Client: Which surface of the target does the binder cover?

Consultant: An exposed strand edge and the neighbouring loops of a DUF2321 domain-containing protein from Phascolarctobacterium faecium. The structures, and every verdict on whether an edit helps, hurts or leaves binding alone, come from computation rather than measurement.

Client: Here is the target: MGYYKTAKICLNGHLISSNIENHSADYPFCTSCGSKTITICQNCQAPIHGYYHVEGVISFGETTVPAFCHNCGEPYPWTKTFLETAEDMVDMFDELTPEQKLQLKETFPDLIVETPKSKLAALQASKLINGFQSAGKDIFISMLKEKVIDSLFLLMHLN

And the starting minibinder: DREILRKAFERMQKFLRKRGIKFRTIEGPDGNFYIVLDPDQLDKVDMDDLYDIYMDIYEELKRQ

Predicted complex (target, then binder):
């Protein structure tokens, strides 16, 4: 019925092409950020899903960069970098106890993709983040807005 | 940008009509637009070429 074309995406998550099968010209490095580009999962070598091709159908919608590999489940490099960066920022908030830091970090995977735990994760993250004030908190919230699912971010009511 | 997508969708329809390609359109509740070629039109087009034309239109509109 349909099948995915192969995407080319840089290590920072910039989409270079959603359909490399049609492009002979190569971009080994991203023109936006200079990072290396990839077309396969770095853990299992499965091609990265790009444009979903259905014979006779043209879809006019935004192409999304996938967060996790469809074949092995590992986070793609840009997802791994986001999660690690978010966790590092949480560690900088001395107002949180070690237990609170761990609890907050554990919410992030369920905030960047929709899972059965997503609404609970949003409420837990909201409670922890709204429960303290710190320099750099506004930057952290801005970073979360970029990757957290919009409906979950709105549910969190961060201040 | 949904407005850019709508304009690209309309220009692609004009492109196909100009070439006599029969198709129908669907506007989904998800906000996406779709062009569906009649099955007997598939021999007249290369779908990869049509996708490239769509992307060229989209990028042109985005620069405006």
């Amino acid at each position: 019925m349909g099948y995915y074309k192969t995407a080319k995406i840089c290590l920072n998550g910039h989409l270079i092409s959603s359909n490399i099968e049609n492009h002979s010209a190569d971009y080994p490095f991203c023109t936006s950020c200079g990072s290396k580009t990839i077309t396969i999962c770095q853990n299992c070598q499965a091609p990265i899903h790009g444009y979903y091709h259905v014979e006779g159908v043209i879809s006019f919608g935004e192409t999304t960069v996938p967060a996790f590999c469809h074949n092995c489940g590992e986070p793609y490099p840009w997802t791994k970098t986001f999660l690690e960066t978010a966790e590092d920022m949480v560690d900088m908030f001395d107002e949180l106890t070690p237990e609170q830091k761990l609890q907050l970090k554990e919410t992030f995977p369920d905030l960047i993709v929709e899972t059965p735990k997503s609404k609970l994760a949003a409420l837990q993250a909201s409670k922890l983040i709204n429960g303290f004030q710190s320099a750099g908190k506004d930057i952290f919230i801005s970073m979360l807005k970029e990757k957290v699912i919009d409906s979950l971010f709105l549910l969190m009511h961060l201040n | 940008d949904r407005e850019i997508l709508r304009k690209a969708f309309e220009r692609m329809q004009k492109f196909l009509r100009k070439r006599g390609i029969k198709f129908r359109t669907i506007e989904g509740p998800d906000g996406n637009f779709y062009i569906v070629l009649d099955p007997d039109q598939l021999d007249k087009v290369d779908m990869d070429d049509l996708y490239d034309i769509y992307m060229d239109i989209y990028e042109e509109l985005k620069r405006q």

How do they meet?

Consultant: The binder's second strand pairs with target Gly56, Ile58 and Phe60 through backbone hydrogen bonds. Its first and third helices flank target Phe60, and the third also reaches target Lys5 and Asn22.

Client: The first round is F33M. Binder Phe33, in the second strand, makes a backbone hydrogen bond with target Phe60.

Consultant: Predicted binding is about the same, so Phe33 stays. Methionine keeps that bond, which probably explains the tolerance.

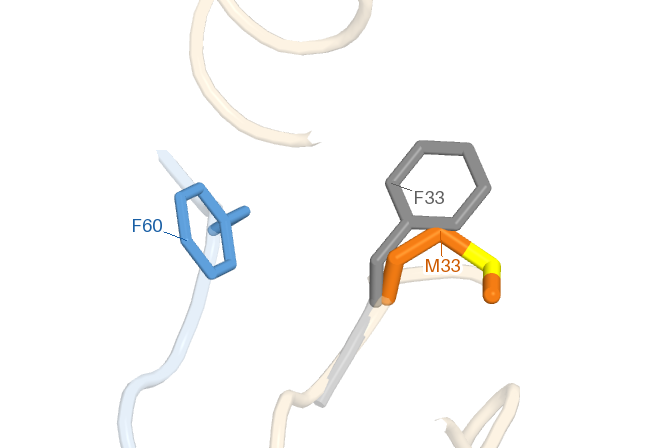
F33M beside target Phe60, with the old side chain gray, the new one orange and target residues blue. Dashes in these pictures mark polar contacts in a single prediction; the text follows the consensus of the predictions, so the two can differ.

Client: What about D48H? Asp48, in the third helix, forms a salt bridge with target Lys5 and rests on Asn22, with a backbone hydrogen bond.

Consultant: It ranks better and becomes the best design so far. Histidine keeps the Asn22 contacts but loses the salt bridge. Binder Ala8 now meets target Phe60, and binder Tyr51 meets target Asn22, so added packing may compensate.

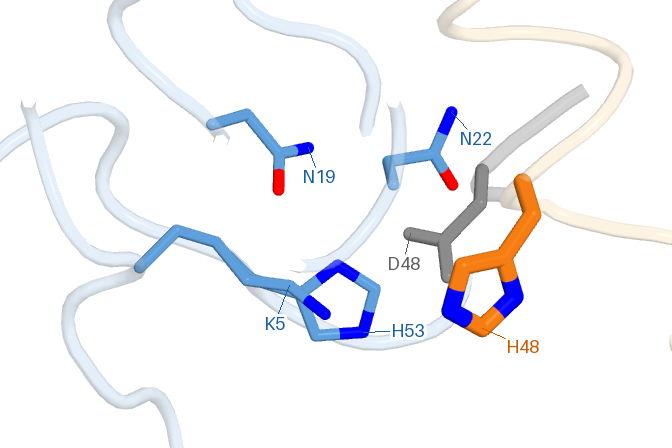
D48H with target Lys5, Asn19, Asn22 and His53.

Client: And Y54M? Tyr54, on the same helix, lies against target Phe60.

Consultant: Predicted affinity holds level, and Tyr54 stays. Methionine touches target Phe60 and Tyr51, so a flexible hydrophobic chain apparently substitutes for the ring.

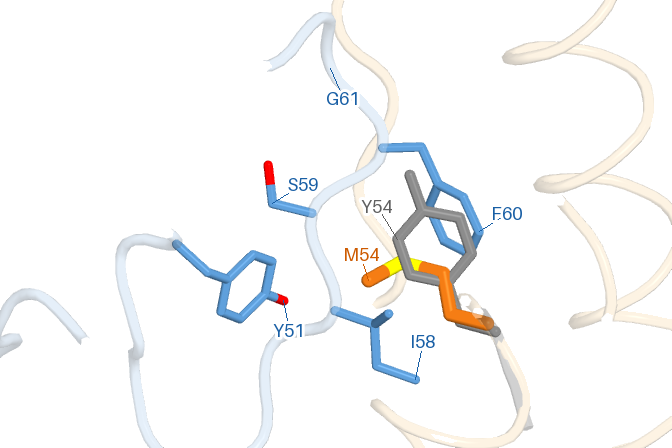
Y54M with target Tyr51, Ile58, Ser59, Phe60 and Gly61.

Client: Next is L5R/L42E/Y51M. First-helix Leu5 covers target Phe60 and Gly61, and second-helix Leu42 grazes Glu55 and Gly56. Binder Tyr51 hydrogen-bonds to target Ser18 and contacts the target's Asn19, Asn22 and Tyr51.

Consultant: This ranks far worse and is dropped. No reliable binding arrangement emerges, leaving no contacts to interpret. Charging two hydrophobic positions and removing a ring could each contribute.

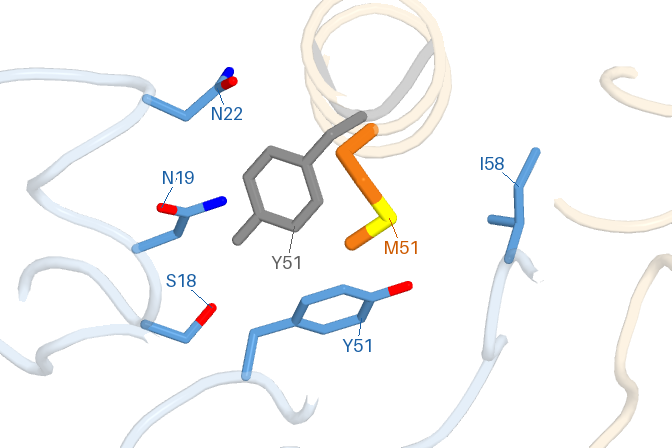
Y51M, with the variant laid onto the earlier pose, near target Ser18, Asn19, Asn22, Tyr51 and Ile58.

Client: How does F9H fare? Phe9, in the first helix, sits against target Phe60.

Consultant: It underperforms in silico and is discarded. Histidine still reaches target Phe60, but binder Ala8 no longer does. A smaller, more polar ring probably covers that hydrophobic side chain less well.

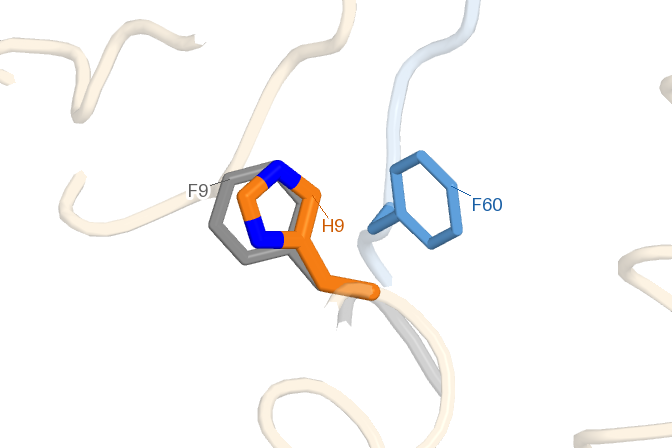
F9H beside target Phe60.

Client: And F9M, replacing the same ring against target Phe60?

Consultant: Predicted binding is weaker, so Phe9 remains. Methionine keeps the contact, while binder Ala8 again loses it. Hydrophobicity alone seems insufficient: both results suggest a preference for a large nonpolar ring.

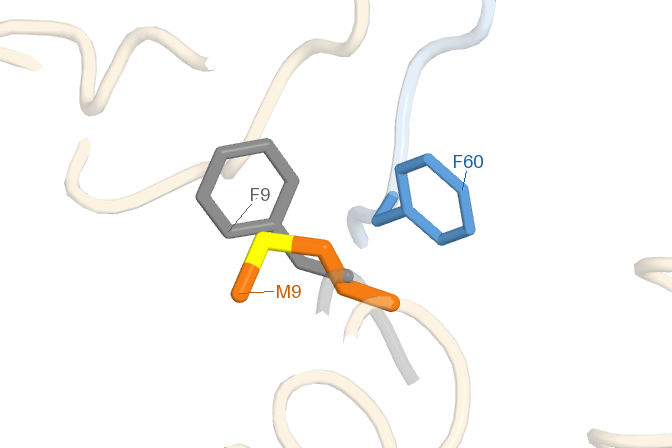
F9M beside target Phe60.

Client: Then F9N/N32D/D52E. Besides Phe9 on target Phe60, second-strand Asn32 brushes target Phe60 through Glu62, and third-helix Asp52 hydrogen-bonds to target Asn22.

Consultant: Predicted affinity falls sharply, and the set is dropped. Asn9 touches target Phe60, Asp32 touches Gly61, and Glu52 only skims the Asn22 loop. Losing Phe9 is a plausible cause, though the edits cannot be separated.

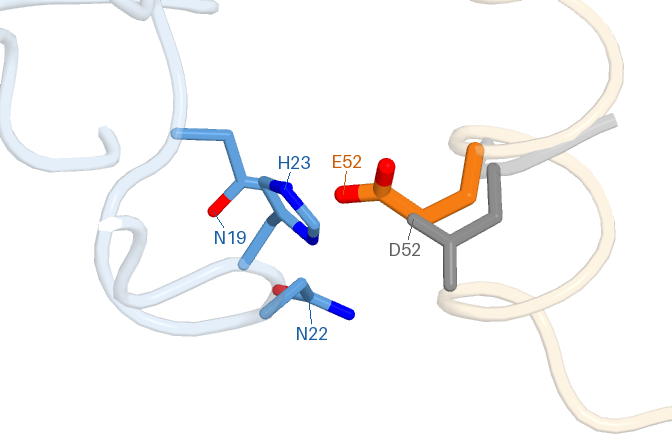
D52E with target Asn19, Asn22 and His23.

Client: What does L5Q do to the leucine covering target Phe60 and Gly61?

Consultant: The design ranks worse, so Leu5 stays. Glutamine touches target Phe60 and hydrogen-bonds to its backbone, but leaves Gly61. The new bond probably fails to repay the lost nonpolar cover.

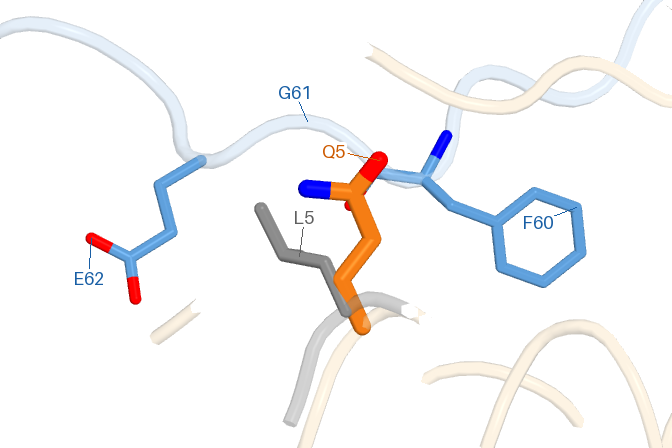
L5Q with target Phe60, Gly61 and Glu62.

Client: Now L5Y/H48D/Y51W. Leu5 covers target Phe60 and Gly61, His48 holds target Asn22, and binder Tyr51 contacts the target's Ser18, Asn19, Asn22 and Tyr51.

Consultant: Together they outperform the best design so far in silico and replace it. Tyr5 spans target Phe60 through Glu62. Asp48 restores the salt bridge to target Lys5 and hydrogen-bonds to Asn22. Trp51 gives up the bond to target Ser18 but keeps the other contacts. Larger rings may cover more surface, though no single edit can take the credit, especially as histidine earlier ranked above aspartate.

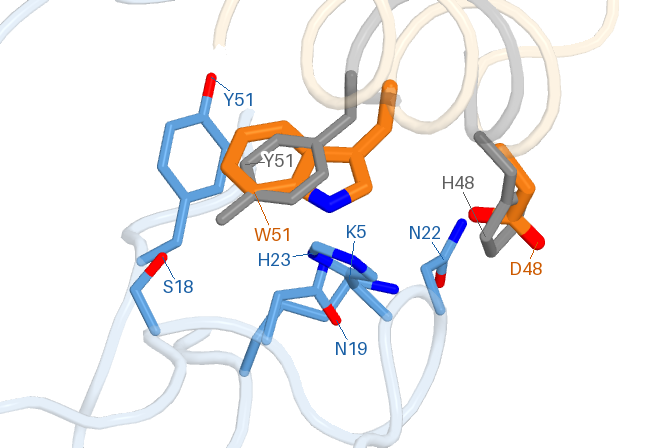
Y51W/H48D with target Lys5, Ser18, Asn19, Asn22, His23 and Tyr51.

Client: And M12T? Met12, in the first helix, touches target Ile58 and Phe60.

Consultant: The ranking hardly moves, and Met12 stays. Threonine retains only target Phe60, while binder Trp51 picks up Ile58, perhaps offsetting the shorter reach.

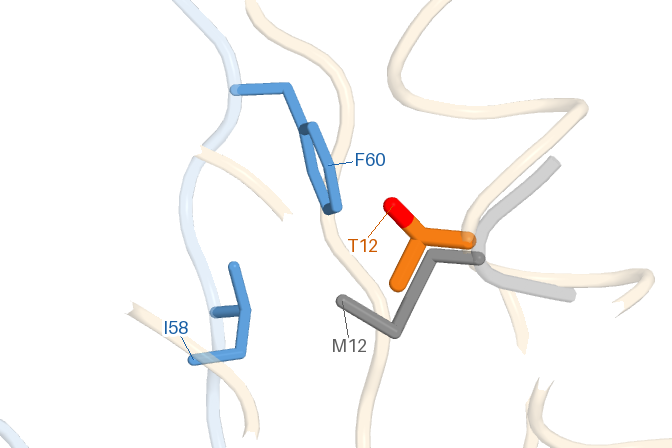
M12T with target Ile58 and Phe60.

Client: What of D43S? Asp43, in the second helix, has no lasting contact with the target.

Consultant: Predicted affinity is essentially unchanged, so Asp43 is retained. Serine makes no steady contact either, as expected away from the interface.

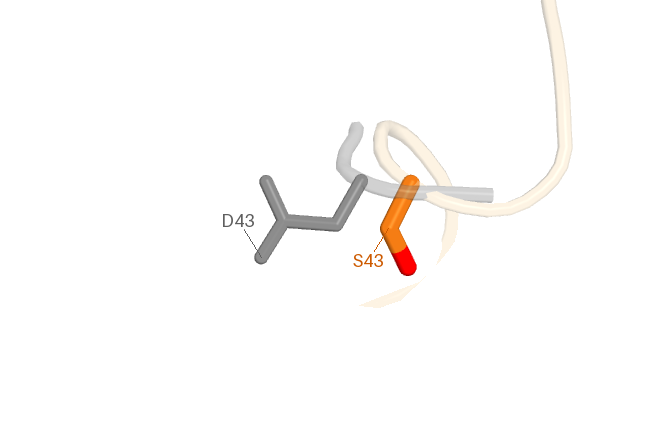
D43S, with no target residue close enough to draw.

Client: Next comes D52R. Asp52 now only grazes target Asn22.

Consultant: Predicted binding is stronger, making this the best design so far. Arginine lies against target Asn22 and hydrogen-bonds to it, although binder Asp48 loses its backbone bond there. Length and hydrogen-bond donors probably suit this polar loop.

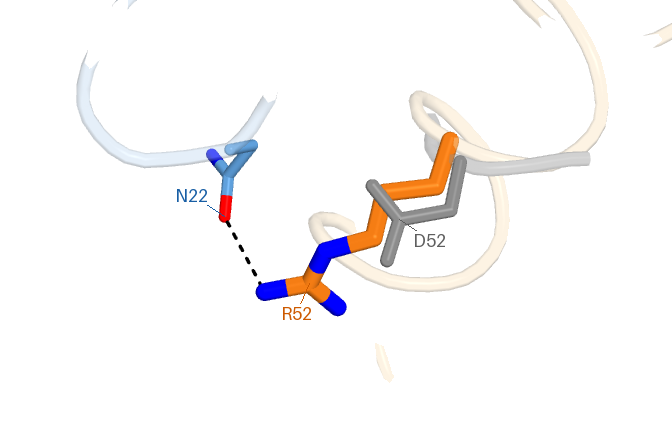
D52R beside target Asn22.

Client: And Y54P, at the tyrosine resting on target Phe60?

Consultant: It ranks far worse and is rejected. Proline touches target Ile58 and Phe60, but binder Asn32, Leu37 and Met47 each lose packing along the target strand. Since methionine was tolerated, the likely trouble is proline straining the helix.

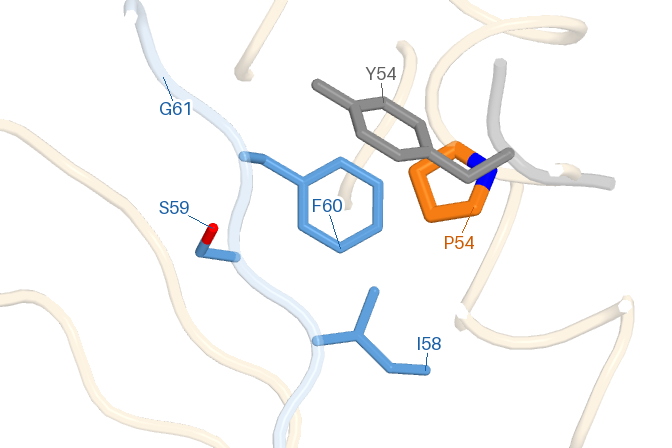
Y54P with target Ile58, Ser59, Phe60 and Gly61.

Client: How about Y34Q/M47Y/L50M? Second-strand Tyr34 touches target Ser59. In the third helix, Met47 covers target Gly56, Val57 and Ile58, and Leu50 meets Ile58.

Consultant: Predicted binding is much weaker, so none is kept. Gln34 touches target Val57 and hydrogen-bonds to Ser59, and Met50 keeps Ile58. Tyr47 leaves the strand for target His53, and binder Asp48 loses its salt bridge. The bulky tyrosine may fit poorly, but its effect is not isolated.

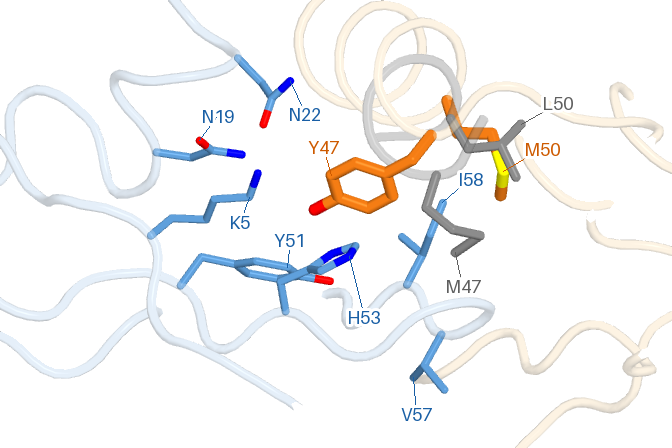
M47Y/L50M with target Lys5, Asn19, Asn22, Tyr51, His53, Val57 and Ile58.

Client: Then L37S/M47Y/D48Q. Second-strand Leu37 rests on target Gly56 and pairs with its backbone, Met47 covers target Gly56 through Ile58, and Asp48 holds target Lys5 and Asn22.

Consultant: This underperforms badly in silico and is dropped. The binder shifts, and its Tyr5 leaves target Phe60 and Gly61. Ser37 keeps only the backbone bond, Tyr47 meets target Tyr51 and Ile58, and Gln48 moves to target Ser17 and His23. M47Y appears in both of these setbacks, which is suggestive without proving it responsible.

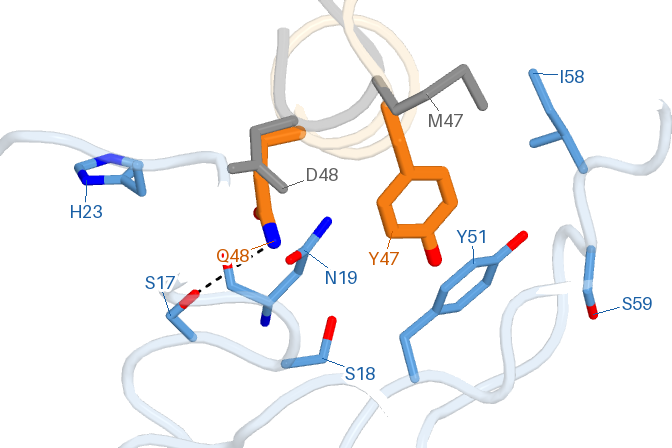
M47Y/D48Q, with the old binder laid onto the new pose, near target Ser17, Ser18, Asn19, His23, Tyr51, Ile58 and Ser59.

Client: And Y34L, at the tyrosine touching target Ser59?

Consultant: It ranks about level, so Tyr34 stays. Leucine makes the same contact, suggesting the ring is dispensable.

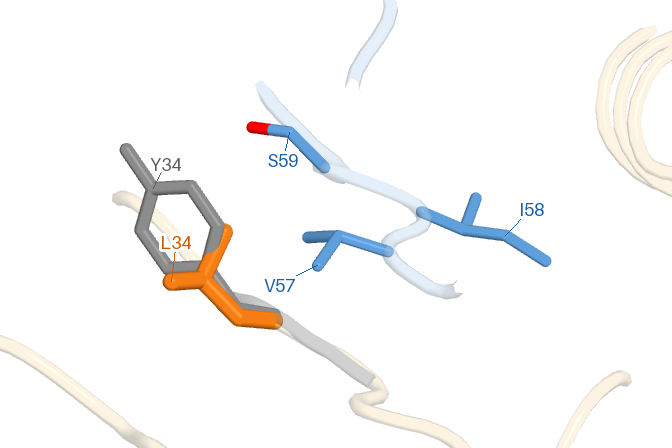
Y34L with target Val57, Ile58 and Ser59.

Client: Which design is best overall?

Consultant: The one carrying L5Y/Y51W/D52R, with position 48 back at aspartate. It ranks far better than the start, and its interface is predicted with confidence.

Its sequence is: DREIYRKAFERMQKFLRKRGIKFRTIEGPDGNFYIVLDPDQLDKVDMDDLWRIYMDIYEELKRQ

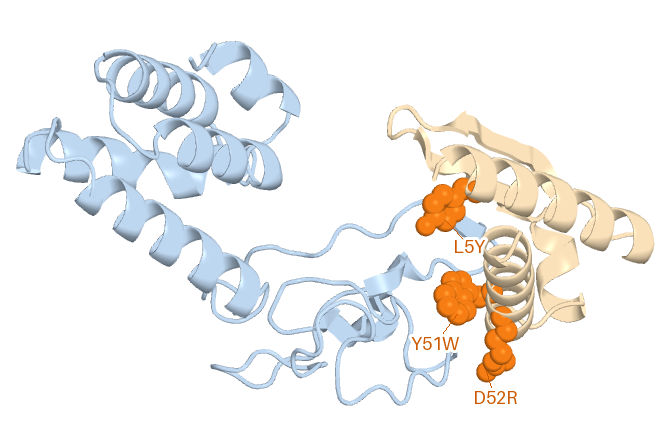
The final complex, target pale blue and binder pale orange, with side chains that differ from the start as orange spheres.

Client: So what does this target want from a binder?

Consultant: The predictions favor a strand paired with target Gly56, Ile58 and Phe60 through binder positions 37, 35 and 33, with hydrophobic cover around target Phe60. That means phenylalanine at binder position 9, tyrosine or leucine at 5, and tyrosine or methionine at 54. Binder Met47 and Leu50 cover target Ile58.

At the target's Asn22 loop, they favor arginine at binder position 52, alongside a large aromatic at 51 and aspartate or histidine at 48, depending on context. Binder positions 12, 33, 34 and 43 tolerate the single edits tried.

They argue against replacing Phe9, putting glutamine at 5 or proline in the third helix and, less certainly, charging the hydrophobic positions or placing tyrosine at 47.